# Mutating a minibinder against RNA 2',3'-cyclic phosphodiesterase

The target was an RNA 2',3'-cyclic phosphodiesterase from Bacillaceae. Its site consisted mostly of strands and loops, with aromatic and polar side chains alongside several arginines and lysines.

Target sequence: MLFMTMNTHYFLAIGLPEAARQQIVDKKAILQAAFPFKKWVHPQDYHLTLAFLGDAPEEKRNELTAILDNALYNTERFTLNIDKLGVFGNEASPRIFWLGVDENPVLFRLQENVHEYCKQAGFTLEKRPFHPHITLARKWAGQEKFQADRLAIESPFVEELVSFDVNQFSLFQTHLNKEPKYEAIYTKKL

Starting binder, 63 residues: QDSDDYRSLFRRFMRVARENGITLSGPMADYFYELIKNNFGDEDDDDFFDYLLDILFDFAYNQ

Structures and outcomes alike were computed rather than measured, with each binding verdict resting on a predicted interface. The starting binder engaged the site mainly through helix 3, with support from helix 2 and loop residues.

## 1. Asn62Ser

Carrying Asn62Ser, the binder was improved in predicted binding relative to the starting design. At the end of helix 3, both asparagine and serine rested against target Thr49, while binder Phe59 lost its contact with target Arg128. The smaller side chain may have fitted more easily, but the contacts did not explain the gain. This mutant became the current lead.

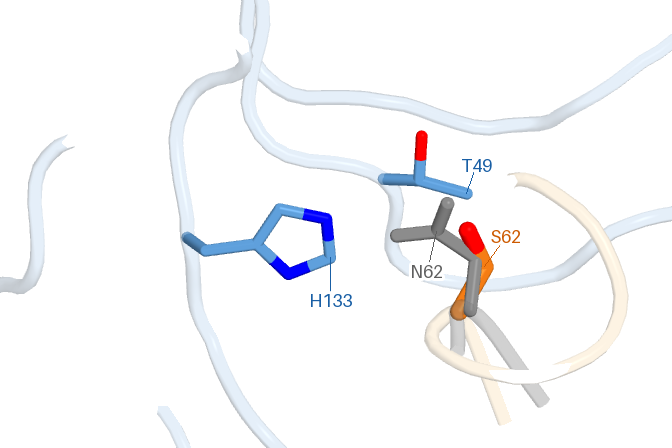
Asn62Ser beside target Thr49 and His133, with the old side chain gray, the new one orange and target residues blue. In every panel, a dashed line is a polar contact in that particular model; the text counts only contacts that most of the models share.

## 2. Tyr31Phe, Asn38Glu, Asp58Gln

The binder with Tyr31Phe, Asn38Glu and Asp58Gln was predicted to outbind the current lead. In helix 2, Phe31 kept the tyrosine's contacts with target His9, Gly54 and Asp55 and added Phe52, while binder Glu38 settled against target Asn7, previously only grazed. In helix 3, Gln58 traded the aspartate's salt bridge to target Arg138 for packing against target Phe11, Thr49 and Phe52 and a hydrogen bond to Thr49.

A neutral amide plausibly suited this partly aromatic patch, although salt bridges also rearranged elsewhere and no mutation could be credited alone. All three were carried forward.

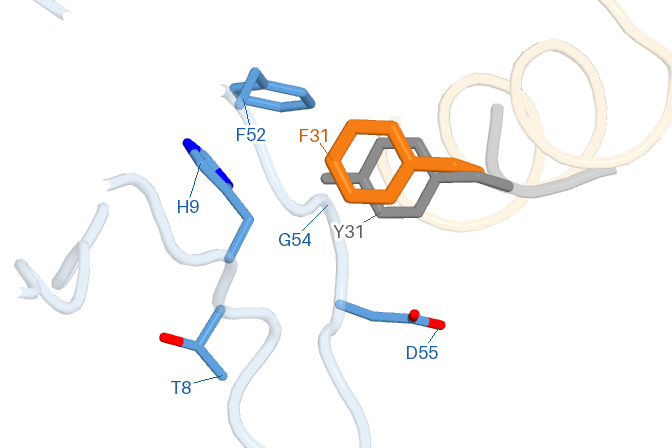
Tyr31Phe with target His9, Phe52, Gly54 and Asp55.

## 3. Asp46Ser, Phe57Leu, Gln58Tyr

Against the target, the Asp46Ser, Phe57Leu and Gln58Tyr mutant was predicted to perform far worse than the current lead. It could not be placed reliably. Asp46 had only brushed target Lys38, whereas Phe57 had lain against target Phe88 and Ile96, and Gln58 had hydrogen-bonded to target Thr49. Losing the ring at 57 or crowding position 58 could have disturbed helix 3's fit.

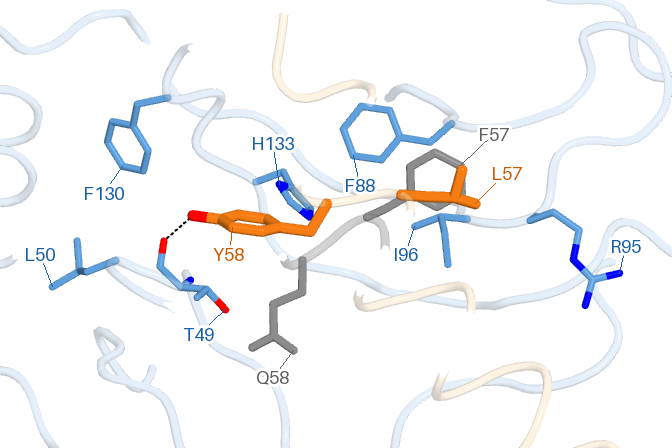
Gln58Tyr and Phe57Leu with target Thr49, Phe88, Ile96 and His133.

## 4. Glu34Arg

With Glu34Arg, modelled binding was impaired relative to the current lead. The helix 2 glutamate had scarcely reached target Asn7, and the arginine formed a salt bridge with target Asp55. Binder Tyr51, however, lost its hydrogen bond to target His9. The new charge pair apparently did not repay the changes elsewhere.

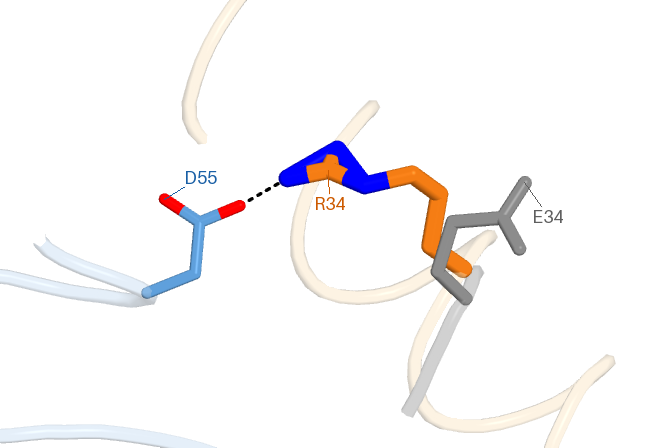
Glu34Arg with target Asp55.

## 5. Leu35Met, Glu38Arg

The binder with Leu35Met and Glu38Arg roughly matched the current lead in predicted binding. Both original residues had leaned on target Asn7. Met35 met target Leu176 instead, and Arg38 hydrogen-bonded to target Asn7. This part of helix 2 seemed to tolerate even a charge reversal, perhaps because its partner was neutral. Neither mutation was kept.

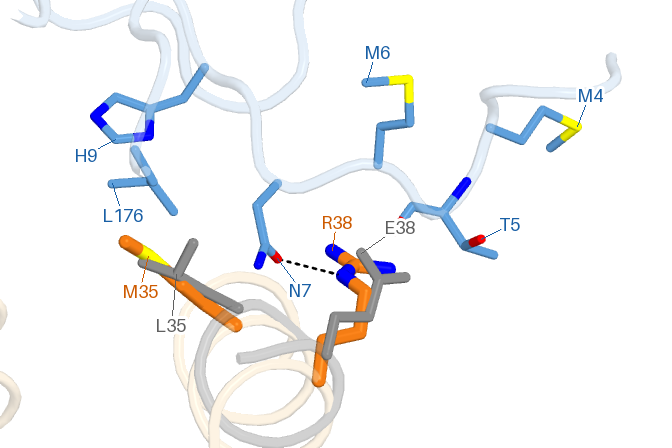
Glu38Arg and Leu35Met with target Asn7, His9 and Leu176.

## 6. Phe31Ile, Phe59Arg

The Phe31Ile and Phe59Arg mutant performed far worse than the current lead in the prediction. No dependable binding arrangement emerged. Both rings had touched target Phe52, and binder Phe59 had also lain along target Glu126 and Arg128. Lost aromatic packing, or a positive charge near that arginine, might have been responsible.

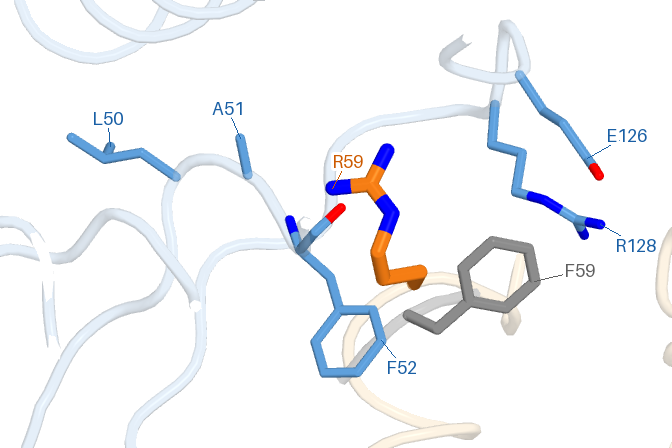
Phe59Arg, laid onto the earlier design's pose, with target Phe52, Glu126 and Arg128.

## 7. Glu38Pro

Carrying Glu38Pro, the binder was essentially unchanged from the current lead in computed binding. Contact with target Asn7 became marginal, and binder Tyr51 came away from target Arg138. Proline usually strains helices, so its tolerance suggested again that little depended on position 38. Glu38 stayed.

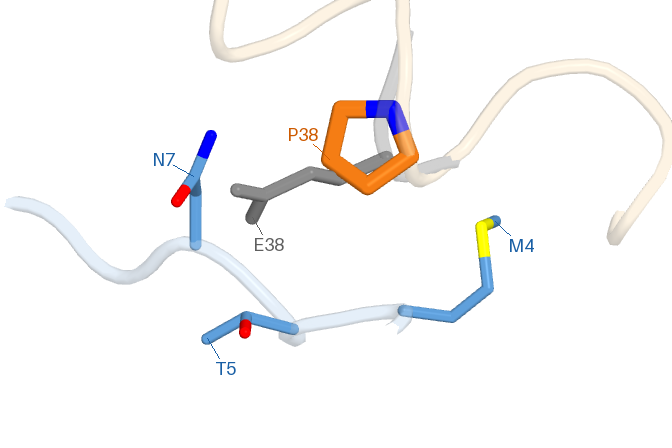
Glu38Pro with target Met4, Thr5 and Asn7.

## 8. Gln63Leu

The binder with Gln63Leu was predicted to underperform the current lead by a wide margin. The terminal glutamine had hydrogen-bonded to the backbone of target Phe52, touched target Leu125 and made a backbone-to-backbone hydrogen bond with target Arg128. Leucine held no lasting contact, and binder Gln58 and Phe59 lost some packing too. The amide probably tethered the end of the chain in a way that a hydrocarbon could not.

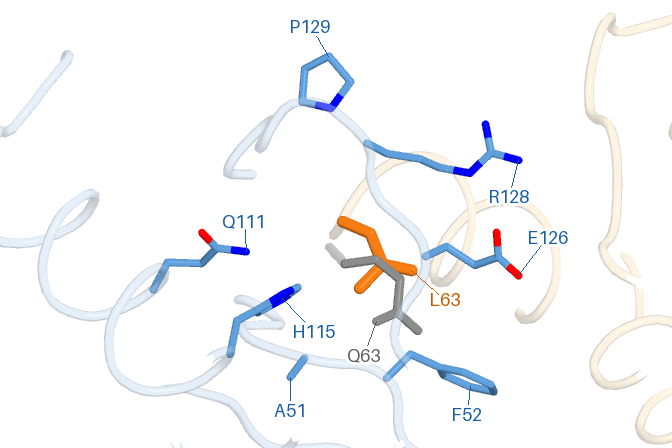
Gln63Leu with target Phe52, Glu126 and Arg128.

## 9. Asp54Leu, Phe57His, Gln63Ile

Against the target, the Asp54Leu, Phe57His and Gln63Ile mutant was computed to fare far worse than the current lead. Its placement was uncertain. Leucine could not reproduce Asp54's salt bridge to target Arg138 or hydrogen bond to target Thr135. Histidine made a hydrophobic contact position more polar, and isoleucine removed the terminal residue's amide. Any of these could have contributed.

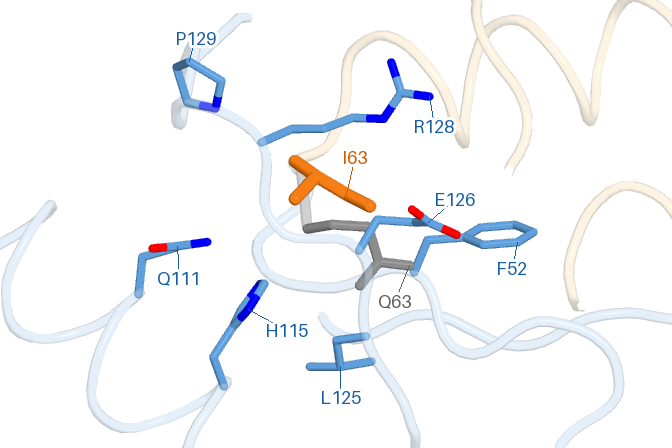
Gln63Ile with target Phe52, Leu125 and Arg128.

## 10. Ser62Gln

With Ser62Gln, predicted binding was greatly impaired relative to the current lead. Glutamine still touched target Thr49 but lacked serine's hydrogen bond to its backbone, and binder Gln63 lost its bond to the backbone of target Phe52. Serine had now surpassed both asparagine and glutamine, suggesting that this spot suited a small polar group.

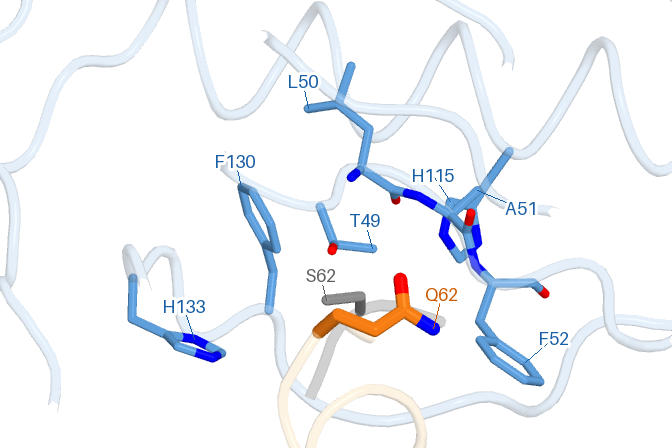
Ser62Gln with target Thr49, Phe52 and His115.

## 11. Asp54Glu, Ala60Tyr

The binder with Asp54Glu and Ala60Tyr was expected to outbind the current lead. Glu54 retained the salt bridge to target Arg138 and packing against target Ile96 and Thr135, though not the hydrogen bond to Thr135. Where alanine had only skimmed target Arg128, Tyr60 lay against it and hydrogen-bonded to it through the binder backbone. Binder Asp47 also switched its salt bridge from target Lys38 to Arg138.

Aromatic rings pack well along arginine, which may have offset hydrogen bonds lost by binder Thr23 and Tyr51, but the mutations were not tested separately. Both were carried forward.

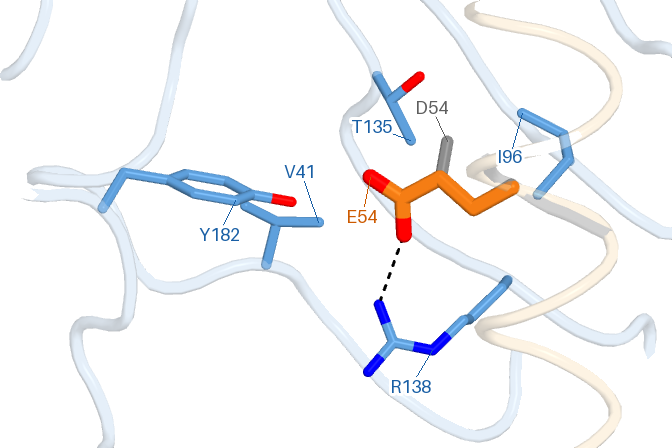
Asp54Glu with target Ile96, Thr135 and Arg138.

## 12. Tyr51Glu, Phe59Ile, Tyr61Val

The Tyr51Glu, Phe59Ile and Tyr61Val mutant was modelled as performing far worse than the current lead. Tyr51 had contacted target His9, Arg138, Leu176 and Lys181 and hydrogen-bonded to Tyr182; glutamate kept only Leu176 and a salt bridge to Lys181. Ile59 lost target Arg128, Val61 lost the backbone hydrogen bond to target His131, and binder Gln58 shed some packing. The new contacts seemingly could not replace the broad aromatic surfaces of helix 3.

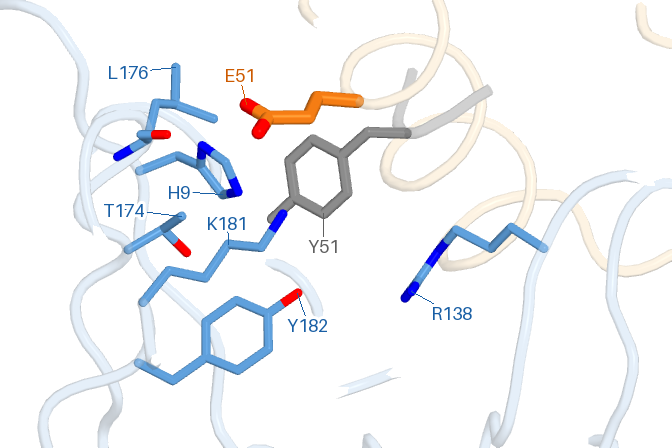
Tyr51Glu with target His9, Leu176, Lys181 and Tyr182.

## 13. Leu53Arg

Carrying Leu53Arg, the binder was severely impaired in predicted binding relative to the current lead. Leucine had rested against target Arg95. Arginine did too, but brought like charges together, and binder Asp50 lost its salt bridge to the same residue. Repulsion was the likely cause.

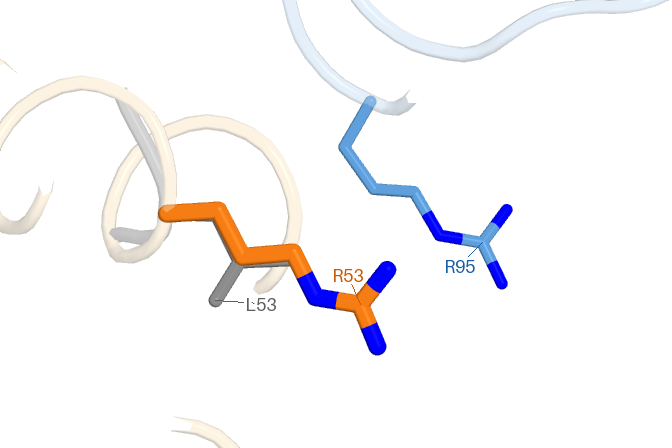
Leu53Arg with target Arg95.

## 14. Asp46Tyr, Asp50Glu, Tyr61Lys

The binder with Asp46Tyr, Asp50Glu and Tyr61Lys fell far short of the current lead in computed binding. The modelled complex was too uncertain to interpret. Asp46 had been peripheral, Asp50 had paired with target Arg95, and Tyr61 had sat against target Phe88 and His131. Replacing that ring with a positive charge at an already basic site was one plausible cost, though none was isolated.

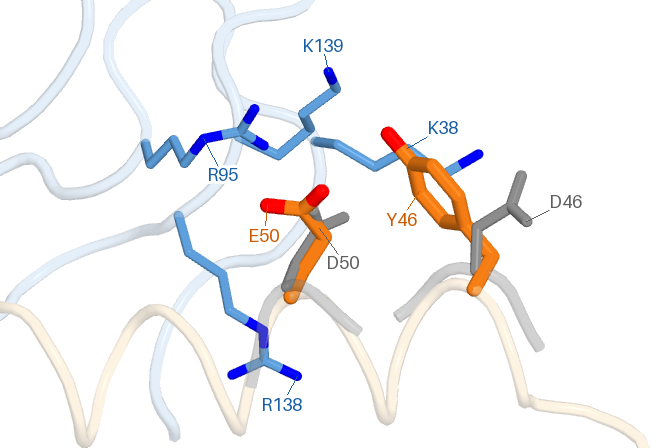
Asp50Glu and Asp46Tyr with target Lys38, Arg95, Arg138 and Lys139.

## 15. Phe31Lys, Asp42Thr, Tyr61Asn

Against the target, the Phe31Lys, Asp42Thr and Tyr61Asn mutant was predicted to do far worse than the current lead. The binder shifted on the site. Lys31 exchanged the ring's packing for hydrogen bonds to the backbone of target Leu53 and Thr124, and binder Met28 left target Phe52. Asn61 hardly reached target Phe88 and His131, while loop position 42, previously without a stable partner, grazed target Thr5. The missing rings offered the likeliest explanation.

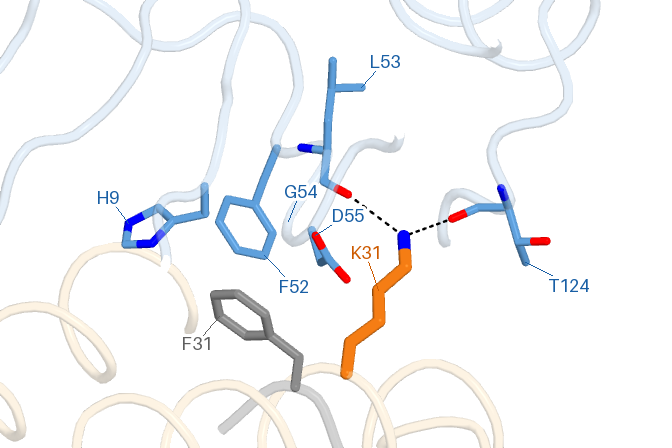
Phe31Lys with target His9, Phe52, Leu53 and Thr124.

## 16. Ile55Tyr, Tyr61Phe, Gln63Asn

With Ile55Tyr, Tyr61Phe and Gln63Asn, modelled binding was much weaker than in the current lead. No trustworthy placement was found. Tyrosine may have been too bulky where Ile55 had met target His9 and Phe52, or Asn63 too short to reach the target backbone. The effect of removing Tyr61's hydroxyl could not be separated.

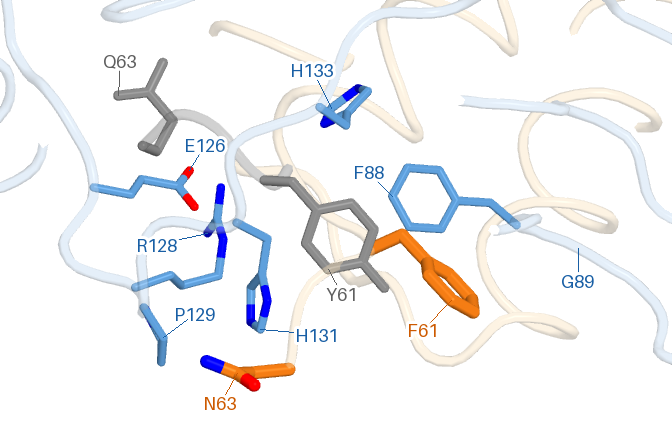
Tyr61Phe and Gln63Asn, laid onto the earlier design's pose, with target Phe88, Glu126, Arg128 and His131.

## The best design

Mutant 11 was the best overall, with far better predicted binding than the start. It carried Tyr31Phe, Asn38Glu, Asp54Glu, Asp58Gln, Ala60Tyr and Asn62Ser.

Final sequence: QDSDDYRSLFRRFMRVARENGITLSGPMADFFYELIKENFGDEDDDDFFDYLLEILFQFYYSQ

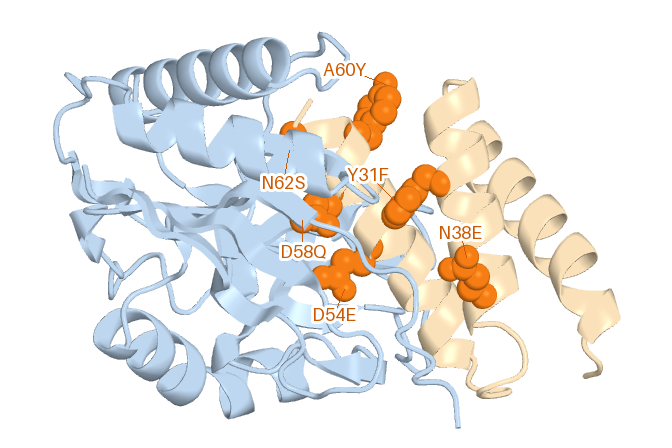
The whole final complex, with the target pale blue, the binder pale orange and side chains that differ from the start as orange spheres.

## What the target wanted

The predictions favored an interface carried by helix 3, with acidic residues at binder positions 47, 50 and 54 facing target Arg95 and Arg138, and uncharged leucine at 53. The best design had aromatic rings at 31, 51, 57, 59, 60 and 61, isoleucine at 55 and glutamine at 58, although the evidence for these came from combined mutations. Single mutations supported a small hydrogen-bonding serine at 62 and glutamine at 63. Positions 35 and 38 appeared tolerant.

The predictions disfavored arginine at 34 or 53, larger amides at 62, leucine at 63, and combinations that stripped aromatic rings from the interface. A new salt bridge did not by itself ensure better predicted binding.